Researcher: How does the starting minibinder sit on its target, the deazaflavin-dependent nitroreductase from Mycobacteriaceae?

Target: MTDIPDTGTINAFNQSIIDEFRANDGKVGGQFEGADLLLLHTTGAKSGQPRVSPLAYFRIDGKLLVIGSFAGAPVSPAWVHNLRANPAARVEIGTDSFDVTARELPREERDALFAQVAAAASGFAEYQAKTSRVIPLFELIRT

Starting design: SDFEEFLKFLAENIYKSALLMVFQFGMPEDEVIRRMDKSMKKQGISEEERKRRIKAFKEFLKEFQ

The two are predicted to dock like this:
Amino acid sequence: MTDIPDTGTINAFNQSIIDEFRANDGKVGGQFEGADLLLLHTTGAKSGQPRVSPLAYFRIDGKLLVIGSFAGAPVSPAWVHNLRANPAARVEIGTDSFDVTARELPREERDALFAQVAAAASGFAEYQAKTSRVIPLFELIRT
Amino acid sequence: SDFEEFLKFLAENIYKSALLMVFQFGMPEDEVIRRMDKSMKKQGISEEERKRRIKAFKEFLKEFQ
Repeated sequence: MTDIPDTGTINAFNQSIIDEFRANDGKVGGQFEGADLLLLHTTGAKSGQPRVSPLAYFRIDGKLLVIGSFAGAPVSPAWVHNLRANPAARVEIGTDSFDVTARELPREERDALFAQVAAAASGFAEYQAKTSRVIPLFELIRT
Repeated sequence: SDFEEFLKFLAENIYKSALLMVFQFGMPEDEVIRRMDKSMKKQGISEEERKRRIKAFKEFLKEFQ
């Protein structure tokens, strides 16, 4: 079975998406057409270096949310670890760019909002069912 | 070889984007599958072949759980 591409390959694919996002007012075509995407700027938890992660986002109850689902894998994506180490971040959405503080939702609030997300997109419920990891939700709060 | 398998993996455009969507972008699998199917329809891929590729994608993801 073919392995998942390594970090270098993933970074090359991400860079192509980032370039298109910035060139087209936050829109990416092809299979991403119509997707709600943002670019999340974090500080690397270990390296301290700036990182840019393109992510799908959700707006629920006036909150801007990103979800560390990582397809239901037993580990979180790197940007989750980065935000836990340093919640100061920056967001690009559409043509807007602004600073945020990332708030990891406490368990009871996370469970309530995750249920709303999963009601709209059953794939999230399936991801949560595949793992004992509590898939984190982060609210991005404009500062 | 690992290099030849890597080239095969990259050459499958549908899997490349779909893998980024589920792992990097945090998109739900059901949405990603709809987007895969729509893209393949635009390319003229038959319904039977689209179902086969979607099934293969789902099986591929199970091996990384």

Modeller: Every structure and every effect on binding here is a computational prediction, not a measurement. The binder's first helix lies against target F13, Q31, F32 and F70, with binder V22 and F25 forming backbone hydrogen bonds to target A71 and A56, respectively. The following loop and second helix meet the target from A121 to K130, while binder R35 reaches the backbone of target Q31 and E33.

Researcher: What does D30S+R35I do to the binder?

Modeller: It is predicted to be severely damaging. Binder D30 hydrogen-bonds to the backbone of target G123, so both changes replace side chains that engage target backbone. The variant has no reliable placement, and neither change can be singled out.

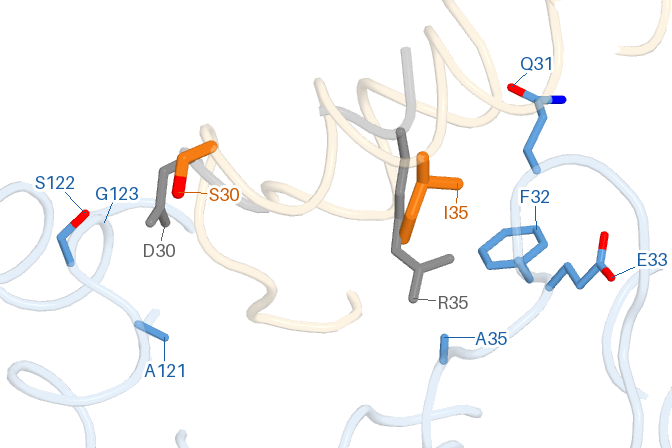
D30S+R35I near target Q31, E33 and G123, with old side chains gray, new ones orange and target residues blue. Here and below, any dashes link polar atoms that lie close in one sampled model; the text counts only contacts that most of the models share.

Researcher: And M21Y+Q24Y?

Modeller: That underperforms badly in silico. Binder M21 rests against target Q31 and F32, and binder Q24 hydrogen-bonds to the backbone of target P54. Either ring might crowd its site, but the pose is too uncertain to tell.

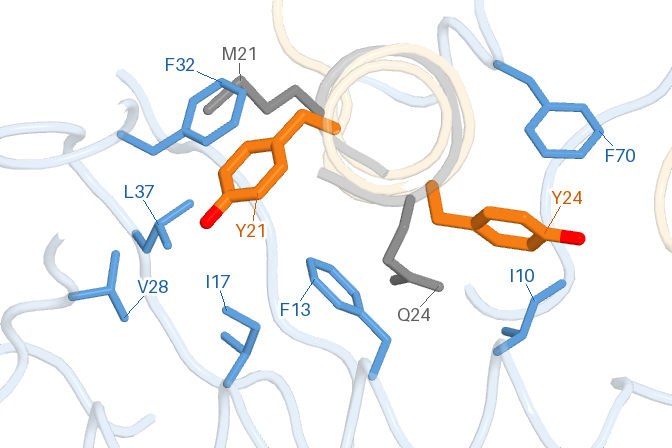
M21Y+Q24Y among target F13, F32 and F70.

Researcher: What about L19G+D30E+F64I?

Modeller: Heavy damage is predicted, with no dependable pose. Of these binder residues, only D30 starts with a steady target contact. Glutamate's extra length could disturb that hydrogen bond, or glycine could loosen the first helix.

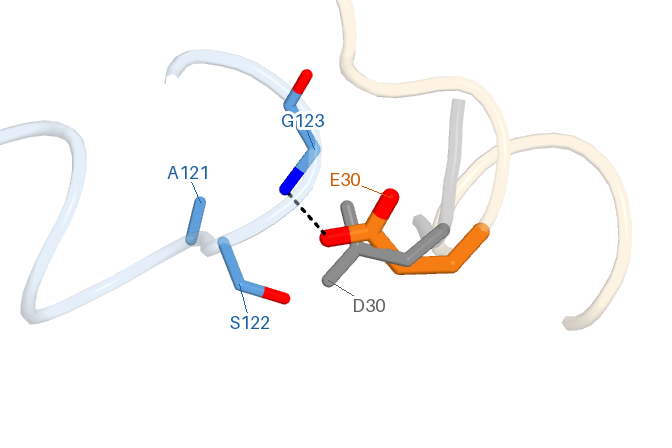
D30E beside target A121, S122 and G123.

Researcher: How does L10F+Q24G fare?

Modeller: It underperforms in silico. Binder position 10 makes no lasting contact either way. Glycine gives up the hydrogen bond to target P54 and only grazes its surroundings, probably leaving the site underfilled.

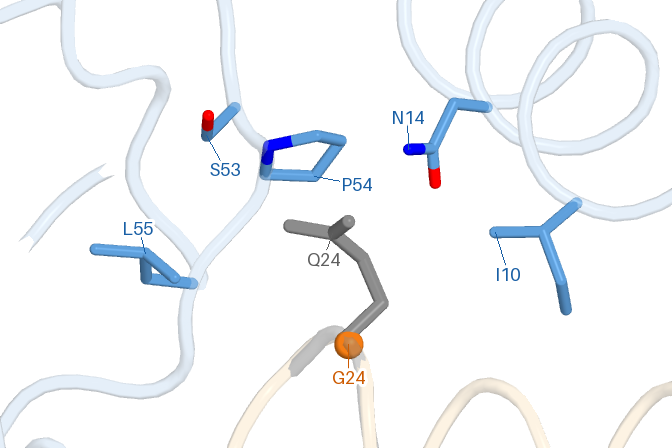
Q24G near target P54 and L55.

Researcher: And K16I+Q24Y?

Modeller: This outperforms the start in silico and becomes the working design. Binder I16 keeps contact with target F13 and adds P5, while binder Y24 trades its hydrogen bond for packing against target F70. Added nonpolar contact plausibly helps. Q24Y also appeared beside M21Y, which now looks the likelier culprit there.

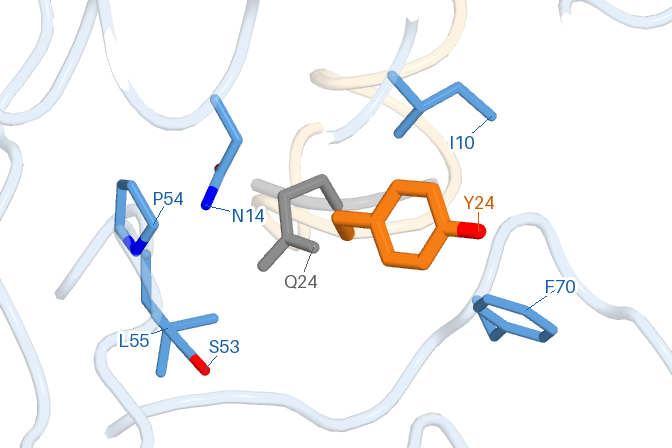
Q24Y with target I10, P54 and F70.

Researcher: What happens with F23L+R35Y?

Modeller: The pair is predicted to be very damaging. Binder L23 still meets target F70 and A71, but Y35 loses arginine's hydrogen bonds to the target's Q31 and E33 backbone. A rigid ring may suit that loop poorly, though the leucine could contribute.

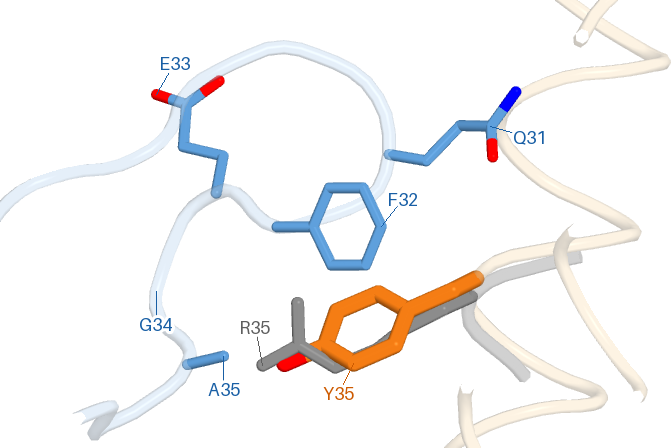
R35Y along target Q31 to A35.

Researcher: And I16V+L20N+M21V?

Modeller: It underperforms by a wide margin in silico and cannot be placed confidently. The replaced binder residues cover a largely hydrophobic patch including target P5, F13 and F32. Shorter or more polar side chains probably cover it less well.

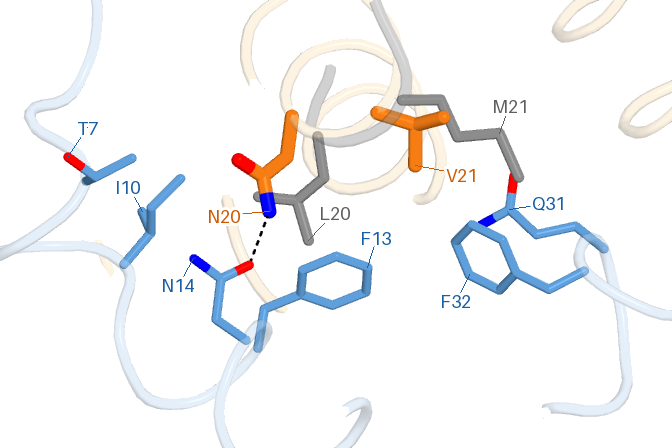
L20N+M21V near target I10, F13 and F32.

Researcher: What comes of I14Q+Y15W+F25L?

Modeller: Severe damage is predicted. Binder Q14 loses the backbone hydrogen bond to target Q31, and binder W15 leaves target M1. Binder L25 holds target F32 and A56 but loses I17 and P54. Any of these losses could matter.

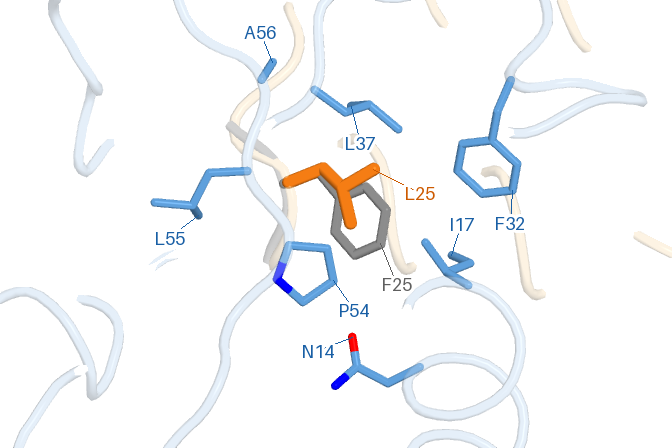
F25L among target I17, F32, P54 and A56.

Researcher: How about I14M+V22L+F60Y?

Modeller: In silico, it greatly underperforms. Binder M14 preserves its contacts, and Y60 shifts from target I4 to T2 and D3. Binder L22 loses both packing and the backbone hydrogen bond with target A71, suggesting that a longer side chain prevents close approach, though its effect is not isolated.

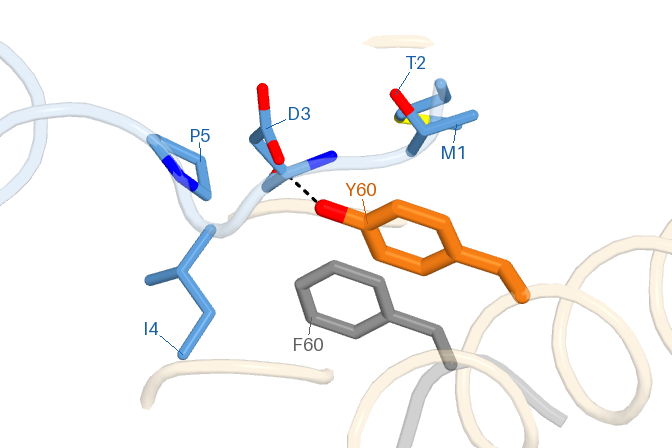
F60Y beside target T2, D3 and I4.

Researcher: And S17A+F25M?

Modeller: These are predicted to be advantageous, and both join the working design. Binder A17, a good helix former, touches target F13 as well as F32. Binder M25 keeps the backbone bond to target A56 and exchanges target I17 for L37. Its flexibility may suit this hydrophobic pocket, but the credit belongs to the pair.

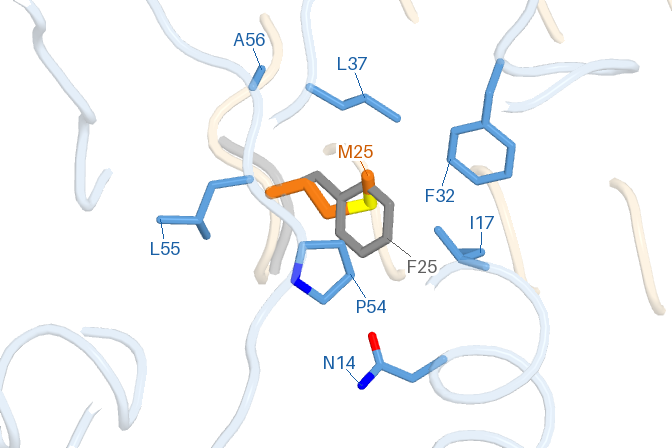
F25M among target I17, F32, L37 and A56.

Researcher: What does R35F+L61Y give?

Modeller: It underperforms sharply in silico. Binder Y61 gains a hydrogen bond to target K130, but F35 loses those to target Q31 and E33. As with tyrosine at 35, binder I14 also leaves target Q31, hinting that a ring here shifts the binder.

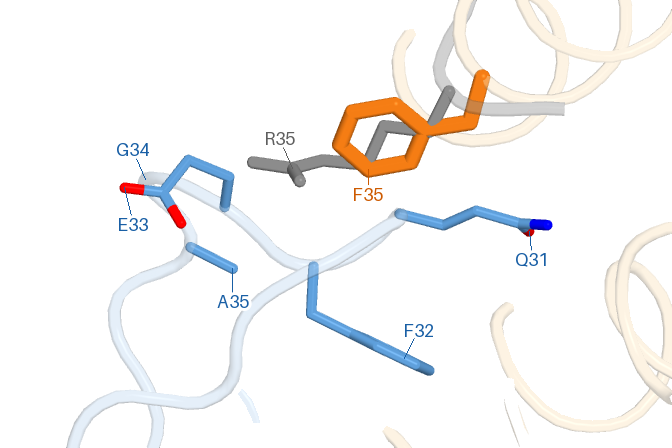
R35F beside target Q31, E33 and A35.

Researcher: And N13P+R35L+L61I?

Modeller: That is predicted to be tolerated, with no clear gain, so it is not kept. Binder P13 only brushes target F13, and binder I61 has no steady contact. Leucine also loses arginine's hydrogen bonds, so their loss alone seems insufficient to explain the earlier results at binder position 35.

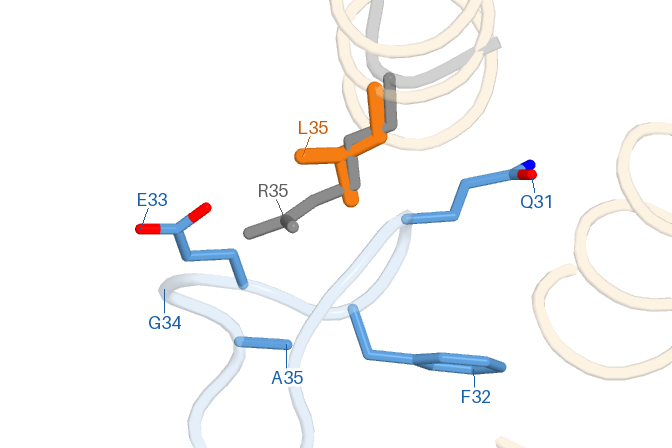
R35L near target Q31, E33 and A35.

Researcher: What about L19F+M27F+L61V?

Modeller: It outperforms the working design in silico and replaces it. Binder F19 adds target I4 to its contact with P5. Binder F27 retains the backbone bond to target Y127 while settling against target A35, L37 and A56, and binder V61's backbone bonds to target K130. The rings plausibly cover more nonpolar surface, although no change is isolated.

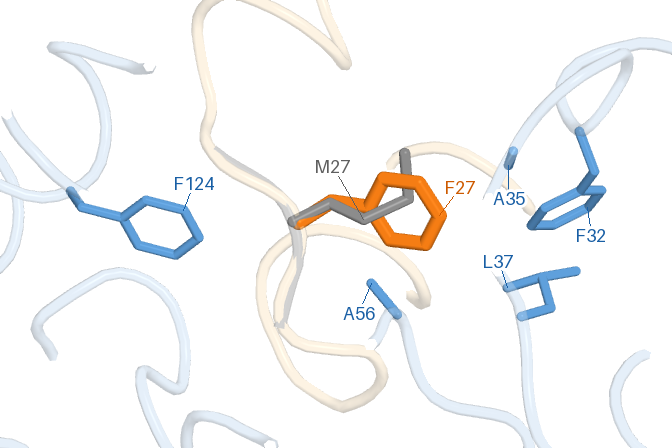
M27F among target A35, L37 and A56.

Researcher: How does L20S+K38R+E59Q compare?

Modeller: It comes out about level in silico and is not adopted. Binder S20 keeps target F13 but loses I10, while binder F19 picks up that contact, perhaps compensating. Binder R38 merely skims the target, and Q59 has no stable contact.

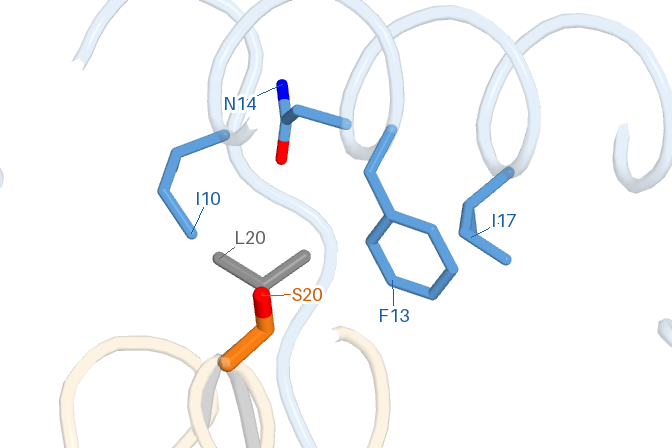
L20S beside target I10 and F13.

Researcher: And F6W+K38R?

Modeller: The pair is predicted to be tolerated, leaving the working design unchanged. Neither ring at binder position 6 steadily meets the target, and R38 only grazes target G30, Q31 and E33. Both positions appear peripheral.

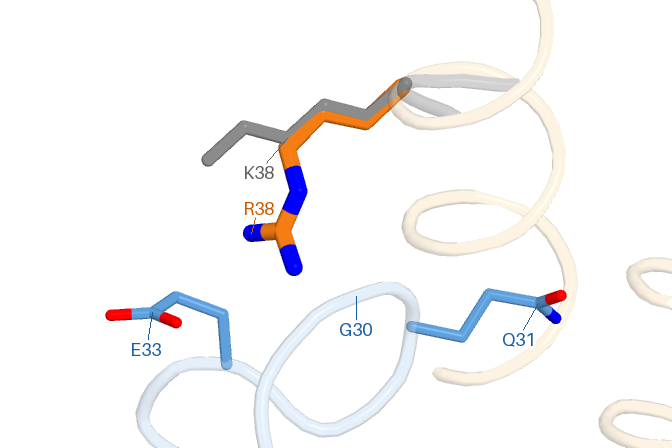
K38R near target G30, Q31 and E33.

Researcher: What follows from P28I+Q65V?

Modeller: It is predicted to be highly damaging, and no trustworthy pose emerges. Binder P28 nestles against target A121, G123 and F124, whereas binder Q65 hardly reaches target P74. Losing proline's fit and backbone restraint is the likelier cause.

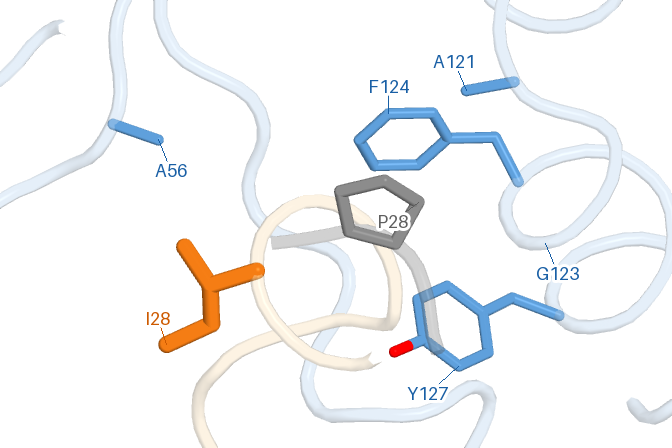
P28I, overlaid on the working design's pose, near target A121, G123 and F124.

Researcher: And F6W+N13P?

Modeller: The variant is essentially neutral in silico and is not retained. Binder W6 lightly touches target D3, and proline rests against target F13 as asparagine does. Proline often disrupts helices, but neither variant carrying it here shows a clear penalty.

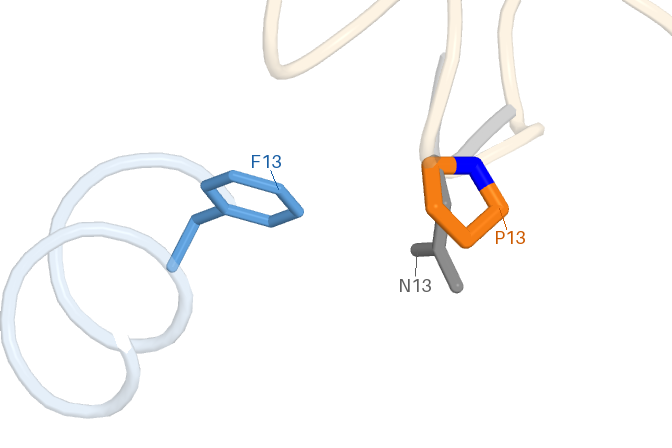
N13P beside target F13.

Researcher: What does A18L+S39N do?

Modeller: It underperforms in silico. Binder L18 makes fuller contact with target Q31, and binder N39 swaps packing for a hydrogen bond to it. However, binder I14 loses its own bond to that residue, and binder N13 and F60 lose target F13 and I4, respectively. Extra bulk may displace existing contacts.

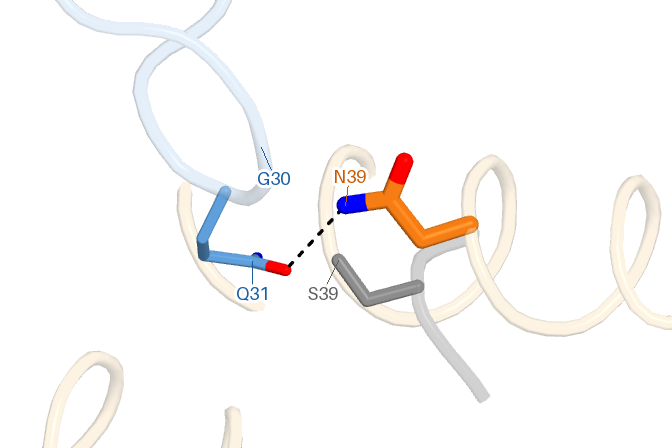
S39N beside target G30 and Q31.

Researcher: Which design is best overall?

Modeller: The one carrying K16I+S17A+L19F+Q24Y+F25M+M27F+L61V, which far outperforms the start in silico and has a confidently predicted interface: SDFEEFLKFLAENIYIAAFLMVFYMGFPEDEVIRRMDKSMKKQGISEEERKRRIKAFKEFVKEFQ

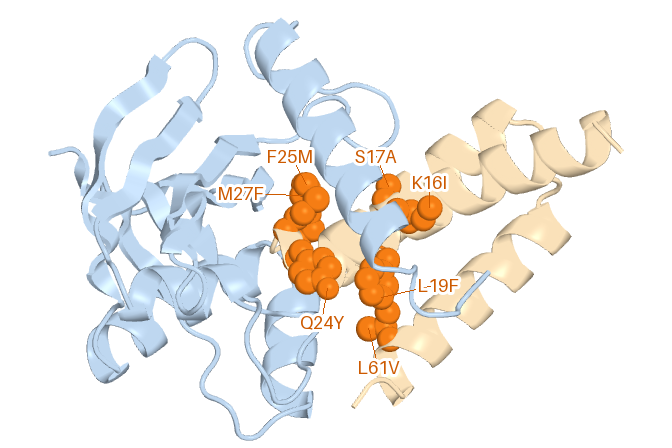
The final complex, with the target pale blue, the binder pale orange and side chains differing from the start as orange spheres.

Researcher: What does this target want from a binder?

Modeller: The predictions favor hydrophobic packing around backbone hydrogen bonds, though combined changes leave individual contributions uncertain. Binder I16, A17, L20 and M21 cover the patch around target F13 and F32, with serine tolerated at 20. Aromatic rings suit binder position 19 against target I4 and P5, positions 23 and 24 against target F70, and position 27 against target A35, L37 and A56. Flexible methionine suits binder position 25. The backbones of binder V22, M25 and F27 bond to target A71, A56 and Y127, respectively.

The predictions also favor keeping binder P28 and D30, with arginine or possibly leucine at 35. On the binder, they caution against rings at 21 or 35, a longer side chain at 22, glycine at 24, added bulk at 18 and 39 together, and trimming several hydrophobic contacts at once.